The target was an SRPBCC family protein from Cytophagaceae. Its binding site comprised a helical stretch of mixed hydrophobic and acidic residues, together with nearby loops, part of a strand and the C-terminus.

Target sequence: MPSFRVETLINSPIDYVWALFDQDLLAKLSPPFPPISINRFDGCNKGDLVQLEIKLGFFSLYWDSEITEDFQGEDIIYFIDEGTRIPLGITNWKHHHILEKRNAQQTMVIDQISYSTSSKFLDILLYPLLWGMIIYRKPFYQSLLTLR

Starting design, a 71-residue minibinder: MRRIDGGDFTFTVTRTPAPRPAPSVTEAFDGRHLIVDSPRAVYEIRIRGDADSAAARRARKDALRDVIRSA

Structure prediction before any mutation:
């Protein structure tokens, strides 16, 4: 099962960063193309559902997930979304969203992703696309989450 | 600036926009009171009642977000 981890250091306290983890952030992390609609966003707590529609002209792809786990401690906050309907031949999708307190002024935002498909060839083919989608978030995390 | 009542808890979120030349970001937390002191504002959250419930944590998150985004 392929996996990758992307870390972004943010110059903001963890509770400030966590407060901004919402639907507006998700929308602003979306690339300019393809257009992505947020059809449902309950939140980041266990049992919450997230449903995205990727619009490709005359047809759409759907990326639906459920928050399966959440935790809020003093030095770490995390939640895990797991795919319930994922396109591109992906059979398993797990996205571990982690906020780690580095000190009173800094938080590490971590995206840990594991996925699988029906074949190793497709696993390898999708890796740069999925990794690139997560790397794309880094400058937006810094611009949107930094305390000013 | 905002008071929210969640049945089993209440909390107040305050943003004071006056400049402060102290060390830019200071955080203090005692489970019911969070102060975030930034270069341009002090954010203060006070919670009464069950501060550790899922509902209280969600309300605190939402209240702080609303204060941040309204500035």
């Amino acid at each position: 099962m392929p996996s990758f981890r992307v870390e972004t250091l943010i110059n903001s306290p963890i509770d400030y960063v966590w407060a901004l983890f919402d639907q507006d952030l998700l929308a602003k992390l979306s690339p300019p193309f393809p257009p992505i609609s947020i059809n449902r966003f309950d939140g980041c707590n266990k049992g919450d559902l997230v449903q995205l529609e990727i619009k490709l002209g005359f047809f759409s792809l759907y990326w639906d997930s459920e928050i399966t786990e959440d935790f809020q401690g003093e030095d770490i906050i995390y939640f895990i979304d797991e795919g319930t309907r994922i396109p591109l031949g992906i059979t398993n999708w797990k996205h571990h969203h982690i906020l780690e307190k580095r000190n009173a002024q800094q938080t590490m935002v971590i995206d840990q992703i594991s996925y699988s498909t029906s074949s190793k060839f497709l696993d390898i083919l999708l890796y740069p696309l999925l990794w690139g989608m997560i790397i794309y978030r880094k400058p937006f995390y810094q611009s949107l989450l930094t305390l000013r | 600036m905002r008071r929210i009542d969640g049945g089993d808890f209440t909390f107040t979120v305050t943003r004071t926009p006056a400049p402060r030349p102290a060390p830019s970001v200071t955080e203090a937390f005692d489970g019911r009171h969070l102060i975030v002191d930034s270069p341009r504002a002090v954010y203060e959250i006070r919670i009464r009642g069950d501060a550790d419930s899922a509902a209280a944590r969600r309300a605190r998150k939402d209240a702080l977000r609303d204060v941040i985004r309204s500035a």

All structures and binding outcomes described here came from computation rather than experiment. Each variant was made from, and compared with, the best design so far, and its edits were carried forward only where stated.

The I68M and R69G substitutions greatly reduced predicted affinity. In the binder's helix, Ile68 had rested on target Tyr16 and Leu20, while Arg69 had formed salt bridges with target Asp22 and Asp24. The variant could not be placed reliably on the target. Glycine removes the charge and tends to destabilize helices, but its effect could not be separated from that of the flexible methionine.

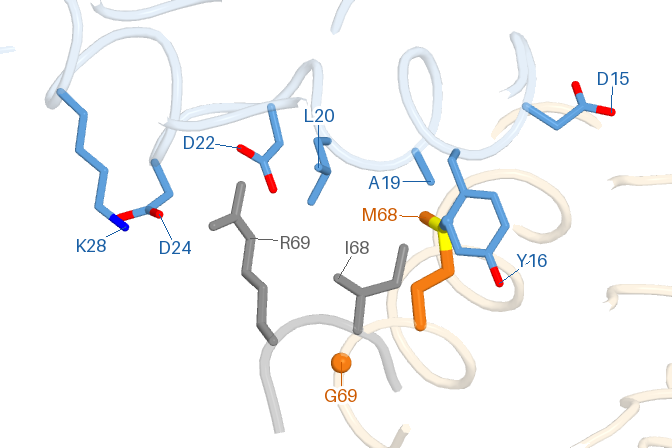
I68M and R69G near target Tyr16, Leu20, Asp22 and Asp24, with old side chains in gray, new ones in orange and target residues in blue. Each close-up shows one of several predicted models, with close polar atoms joined by dashes; the text follows the consensus of the predictions, so the two can differ.

For the R57L/R69K variant, predicted binding was essentially unchanged, and the starting design was retained. Binder Leu57 lay against target Gln72, as arginine had. Binder Lys69 lost a hydrogen bond to the target Leu20 backbone but still paired with Asp22 and Asp24, suggesting that positive charge mattered more than that bond.

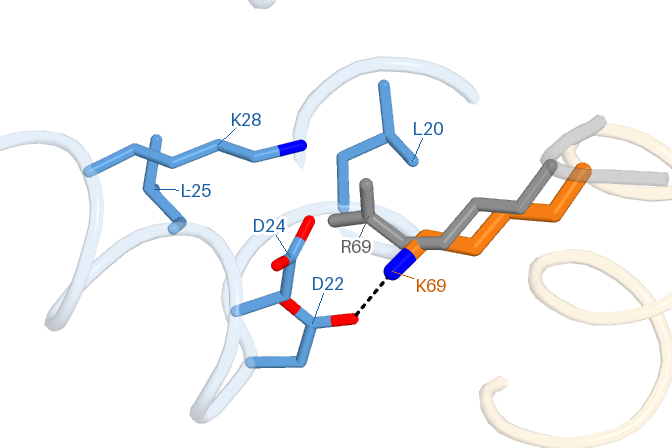
R69K beside target Leu20, Asp22 and Asp24.

The binder bearing G7P, S24L and T26V was predicted to engage the target more tightly, and all three edits were carried forward. None of the original residues had made steady contact. In a shifted pose, binder Leu24 and Val26 both met target Tyr16, and Leu24 also reached target Leu147, while binder Arg57 gained a salt bridge to target Asp70. Binder Pro7 stayed out of contact. Covering hydrophobic surface plausibly helped, although no edit was tested alone.

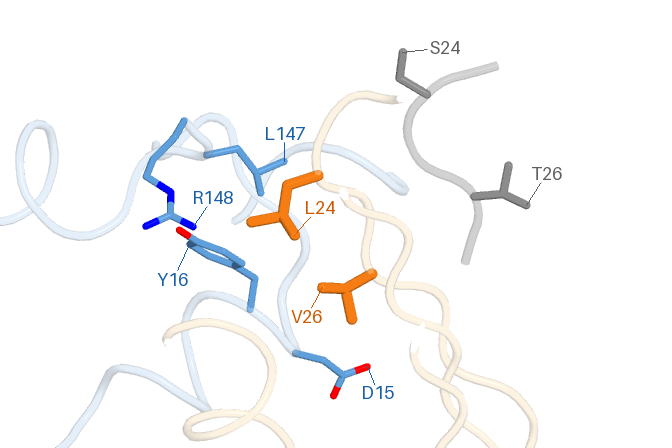
S24L and T26V near target Tyr16 and Leu147, with the old binder laid onto the new pose.

L24V, R60P and R65I in the binder were expected to lower affinity sharply. No dependable complex emerged. Binder Leu24 had contacted target Tyr16 and Leu147, and binder Arg60 and Arg65 had paired with target Asp15 and Asp22, respectively. The shorter side chain, the lost charges and a proline within the helix could each have contributed.

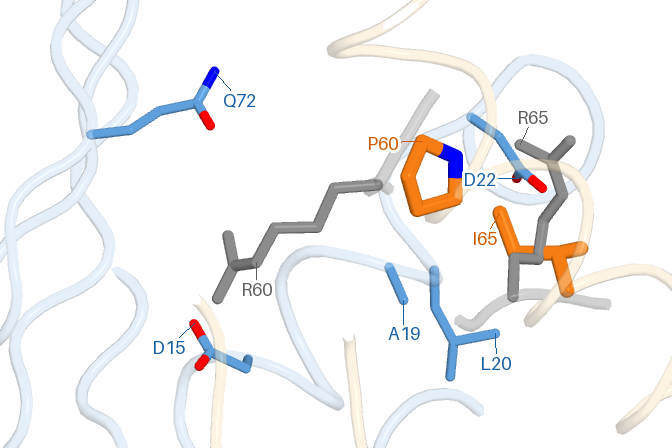
R65I and R60P near target Asp15, Ala19 and Asp22.

K61D, I68L and R69H were predicted to render the binder far less potent at binding the target. Binder Lys61 had lain across target Trp18, Ala19 and Phe21, hydrogen bonding to the Phe21 backbone, while Ile68 had met target Tyr16 and Arg69 the target's Asp22 and Asp24. The new pose was uncertain. Aspartate cannot replace lysine as a hydrogen-bond donor and histidine is mostly neutral, so the helix probably suited this acidic surface less well.

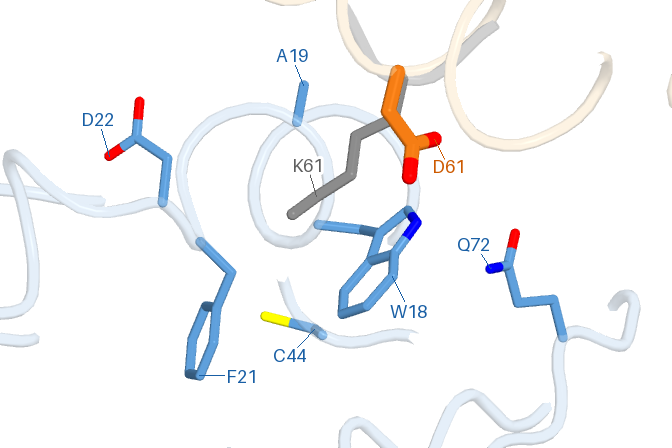
K61D near target Trp18, Ala19 and Phe21, with the variant laid onto the earlier design's pose.

The V25S substitution greatly enhanced predicted affinity and was carried forward. Val25, on the binder's third strand, had no steady target contact at this stage, and serine only grazed target Leu147. So slight a contact did not explain the size of the gain.

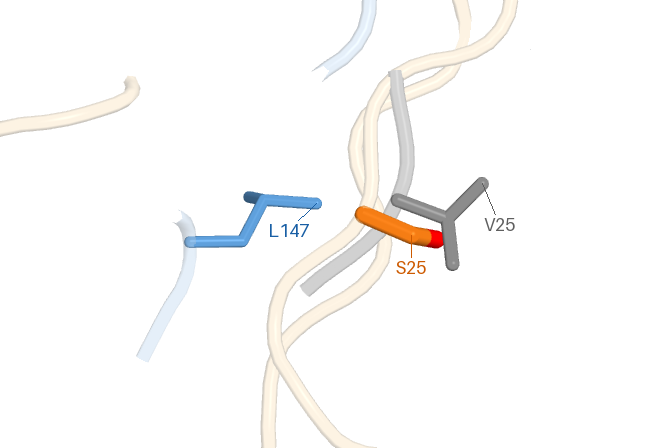
V25S near target Leu147.

For the R60D/K61Y/R69N variant, predicted binding deteriorated severely, leaving no well-defined pose. The edits removed the binder charges that had paired with target Asp15, Asp22 and Asp24, and put a bulky ring where lysine had bonded to the target Phe21 backbone. Repulsion between binder Asp60 and target Asp15 may have added to the loss.

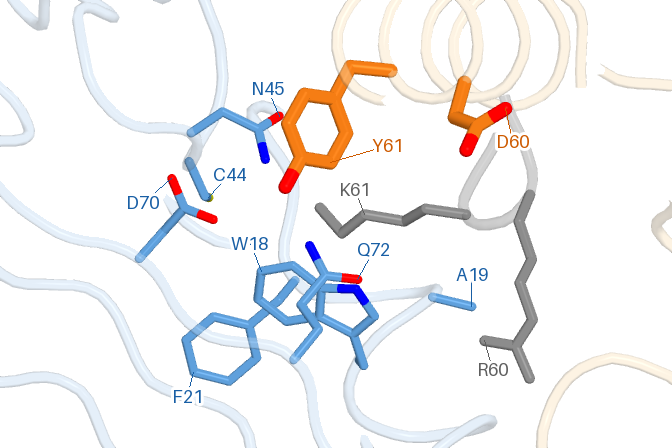
K61Y and R60D near target Trp18, Phe21 and Gln72, with the variant laid onto the earlier design's pose.

The binder bearing R58K and K61R was modelled as engaging the target less tightly than the best design so far. In the binder's helix, Arg58 had contacted target Asp42 and Asn45 and formed a salt bridge with Asp48, whereas lysine held no steady contact. Binder Arg61 hydrogen bonded to the target Trp18 and Phe21 backbones but no longer packed against Ala19 or Phe21. Conserving charge was apparently not enough.

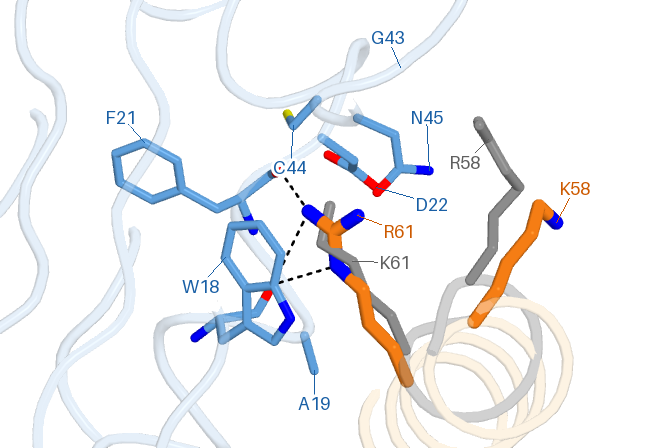
K61R and R58K near target Trp18, Ala19, Phe21 and Asn45.

R65G in the binder was expected to lower affinity. Arg65 had covered target Ala19 and paired with target Asp22; glycine merely brushed Ala19, and binder Arg69 also lost its salt bridge to target Asp24. This single edit suggested that Arg65 contributed directly and perhaps also steadied the next helical turn.

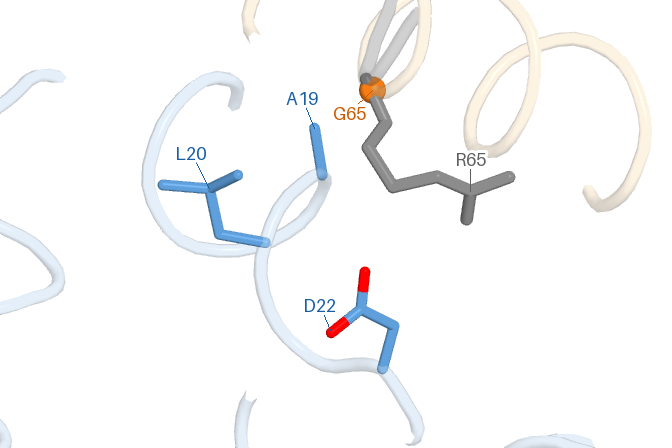
R65G beside target Ala19, Leu20 and Asp22.

I68W rendered the binder far less potent in computed binding. Ile68 had sat against target Tyr16, and with tryptophan no reliable pose was found. The large indole probably did not fit where the compact, branched side chain had.

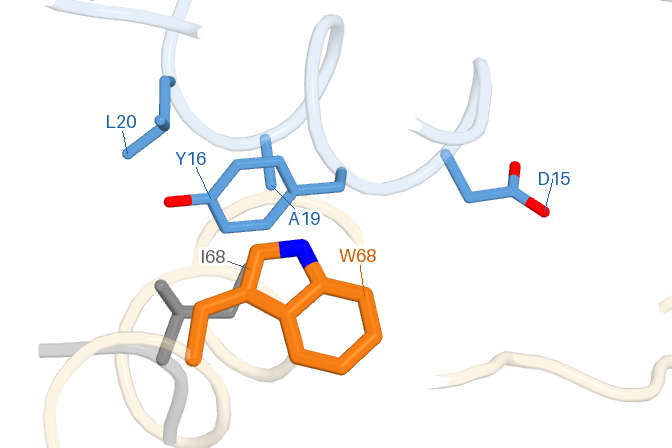
I68W near target Tyr16, Ala19 and Leu20.

The V26I and R65K substitutions reduced predicted affinity. Binder Ile26 kept valine's contact with target Tyr16. Binder Lys65 still paired with target Asp22 but left Ala19, and the bridge from binder Arg69 to target Asp24 disappeared. The resemblance to R65G pointed to position 65, although a cost from V26I could not be excluded.

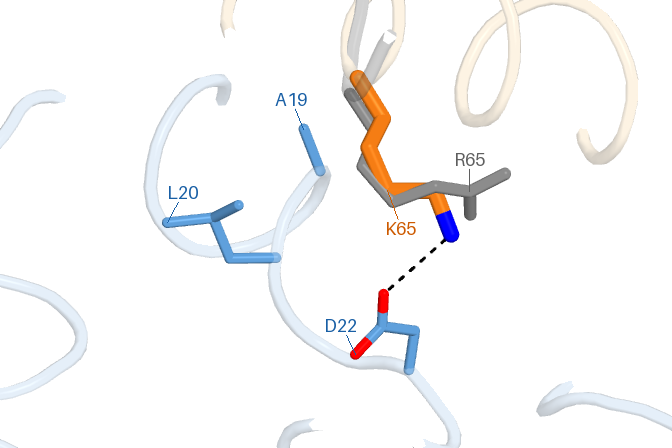
R65K beside target Ala19, Leu20 and Asp22.

For the F11L variant, predicted binding improved, and the edit was kept. Neither side chain at this position on the binder's second strand made steady contact with the target. The contacts therefore offered no explanation, though an effect on the binder's own packing was possible.

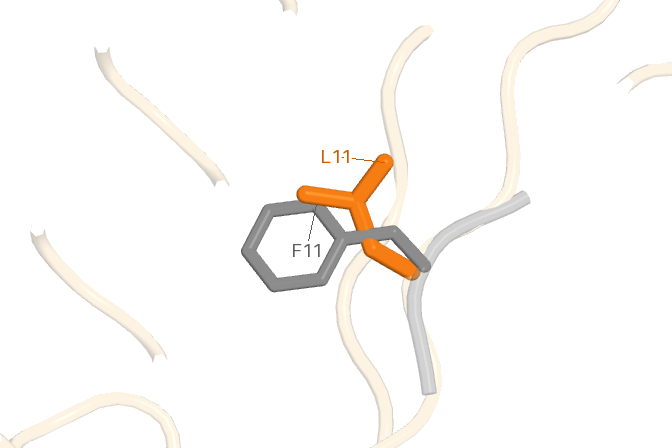
F11L in the binder, with no target residue close enough to be drawn.

The binder bearing S25I and A54P was predicted to engage the target less tightly. Binder Ile25 lost serine's glancing contact with target Leu147, position 54 remained out of contact, and binder Arg60 lost a hydrogen bond to target Gln72. The result agreed with the earlier preference for serine over valine, but proline in the helix could also have been responsible.

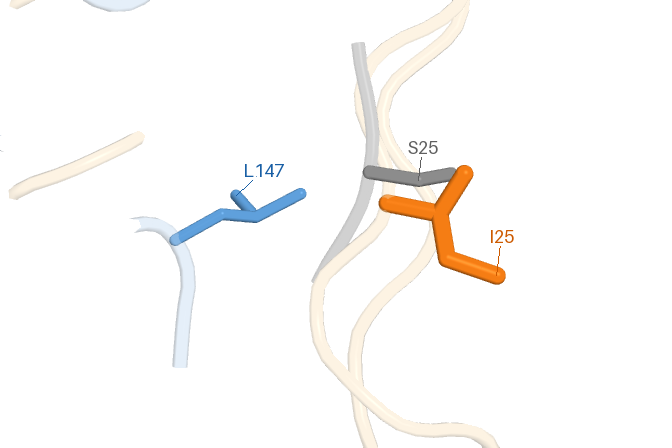
S25I near target Leu147.

I68K in the binder was expected to lower affinity greatly, and the variant had no credible placement. Lysine put a flexible, charged side chain where isoleucine had met the target's Tyr16. Despite the acidic residues nearby, this position appeared to require a closely fitting hydrophobic group.

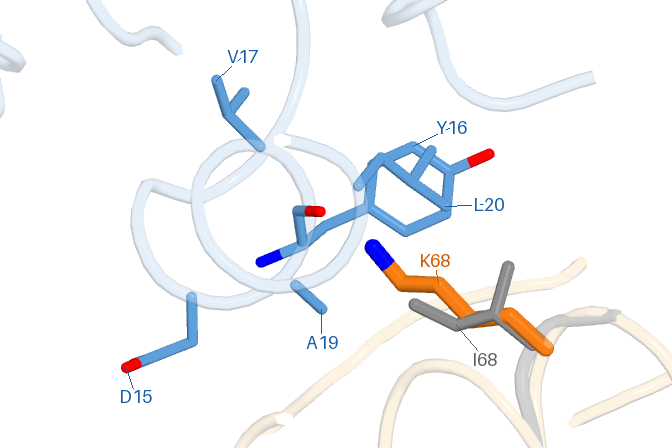
I68K near target Tyr16, Ala19 and Leu20, with the variant laid onto the earlier design's pose.

V26F, L64R and I68Y were predicted to render the binder far less potent at binding. Binder Phe26 and Tyr68 stayed on target Tyr16 and extended to target Pro13 and Ala19, respectively. Binder Arg64 gained a salt bridge with target Asp15 but lost leucine's contact with Ala19. Elsewhere, binder Leu34 left target Asp15, and binder Arg57 and Arg60 lost contacts with target Gln72, suggesting that the larger side chains displaced other parts of the interface.

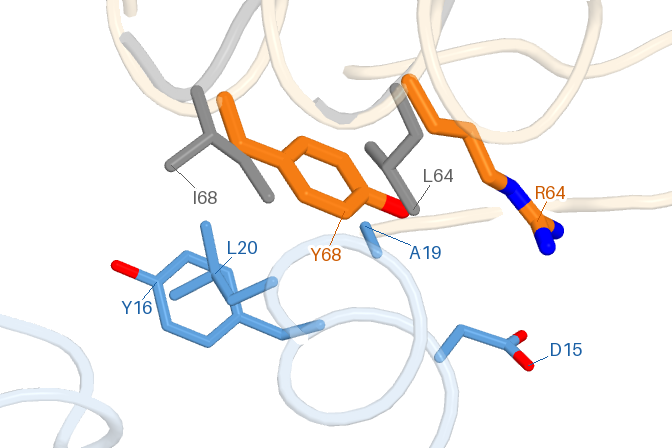
I68Y and L64R near target Asp15, Tyr16 and Ala19.

The L24Y and K61R substitutions strongly reduced modelled affinity. Binder Tyr24 kept target Leu147 but exchanged Tyr16 for Arg148, and binder Arg61 again gained a bond to the target Trp18 backbone while leaving Ala19. Binder Arg58 and Arg60 lost their links to target Asp48 and Gln72. New hydrogen bonds from binder Arg65 and Ala71 evidently did not compensate.

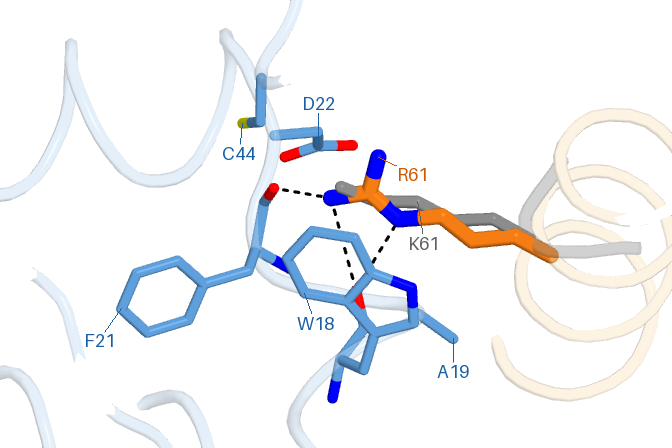
K61R beside target Trp18, Ala19 and Phe21.

For the R57L/R58Q variant, predicted binding improved, and both edits were carried forward. Binder Leu57 stayed against target Gln72 and binder Gln58 hydrogen bonded to target Asn45, while the arginines' salt bridges to target Asp70 and Asp48 were lost. Binder Arg60 switched from target Gln72 to a salt bridge with Asp15, and binder Arg32 and Arg65 gained hydrogen bonds to the target backbone at Gln72 and Ala19. This redistribution may have outweighed the lost bridges, but neither edit could be credited alone.

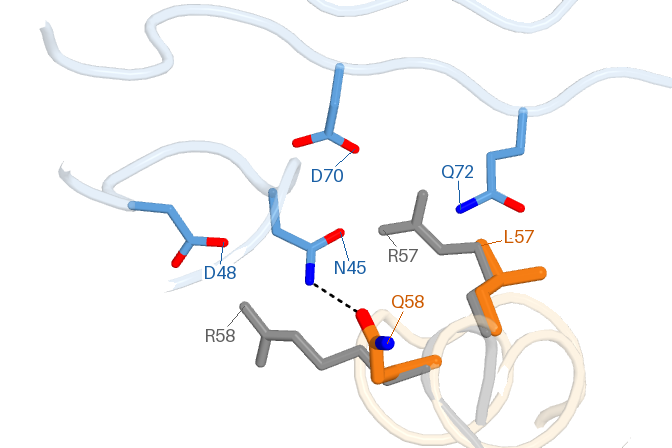
R58Q and R57L near target Asn45, Asp48, Asp70 and Gln72.

The binder bearing L24M, A28H and Q58S was computed to engage the target less tightly. Binder Met24 added contact with target Tyr16, and binder His28 hydrogen bonded to target Asp15, which alanine had scarcely reached. However, binder Ser58, perhaps too short, lost the bond to target Asn45, and binder Arg32 lost its bond to target Gln72. These losses may have exceeded the gains.

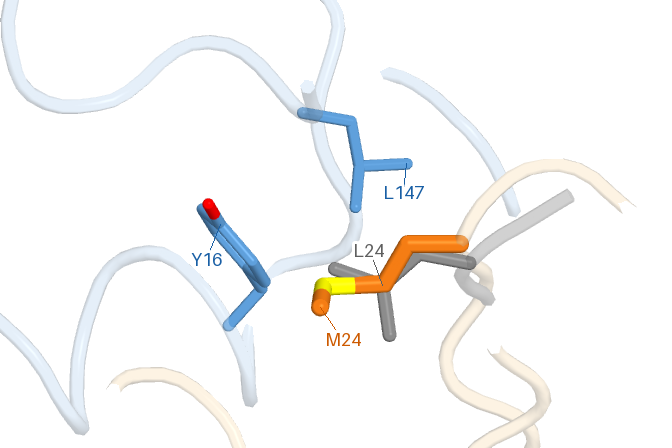
L24M near target Tyr16 and Leu147.

L34F, Q58M and L64I in the binder were expected to lower affinity greatly. Binder Phe34 remained on target Asp15, but binder Ile64 left it and kept only Ala19. Binder Met58, lacking glutamine's amide, only skimmed target Asn45. Binder Arg32, Arg60 and Arg65 also lost the polar contacts gained with R57L/R58Q, suggesting a disturbance beyond the edited positions.

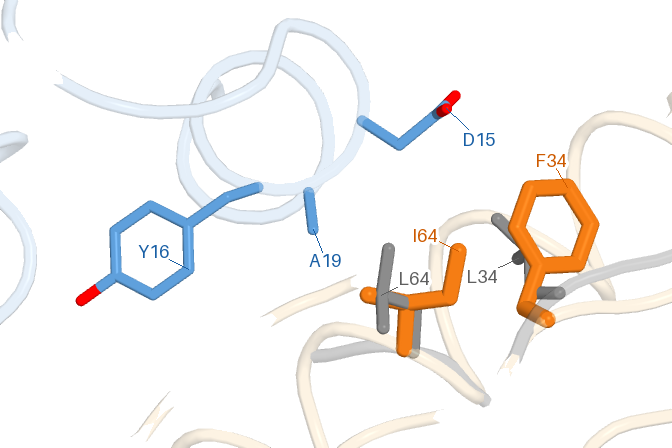
L64I and L34F near target Asp15, Tyr16 and Ala19.

The best design overall was the R57L/R58Q variant, which also carried G7P, F11L, S24L, V25S and T26V. It was predicted to bind far better than the starting design, with a confidently modelled interface.

Final sequence: MRRIDGPDFTLTVTRTPAPRPAPLSVEAFDGRHLIVDSPRAVYEIRIRGDADSAAALQARKDALRDVIRSA

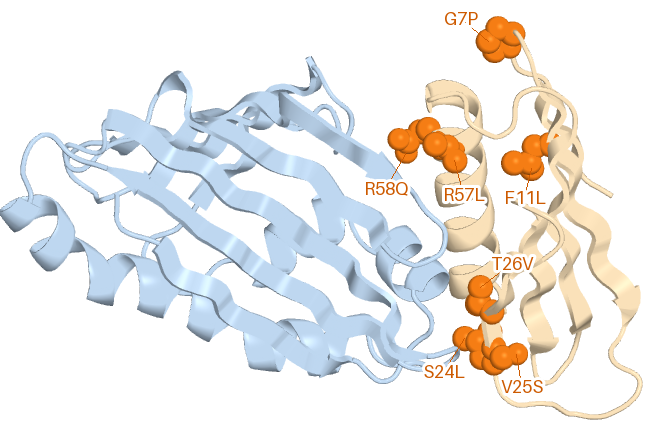
The whole final complex, with the target in pale blue, the binder in pale orange and side chains that differ from the start as orange spheres.

Overall, the predictions favored a binder helix presenting compact aliphatic side chains to the target helix: Ile68 on target Tyr16, and Leu64 on target Asp15 and Ala19. Binder Leu24, Val26 and Leu34 extended this packing over target Leu147, Tyr16 and Asp15, respectively. Around that core they favored positive charge, with binder Arg60, Arg65 and Arg69 facing target Asp15, Asp22 and Asp24, and binder Lys61 crossing target Trp18 and Ala19 to reach the Phe21 backbone. Lysine appeared acceptable at binder position 69. Toward target Gln72 and Asn45, the neutral pair Leu57 and Gln58 was preferred to two arginines, and binder Ser25 and Leu11 were favored for reasons the contacts did not reveal.

The predictions argued most directly against tryptophan or lysine at binder position 68 and glycine at 65. On the weaker evidence of combined edits, they also disfavored replacing binder Lys61 or Leu64, putting aromatic rings at 24, 26 or 34, and introducing proline or acidic residues into the binding helix.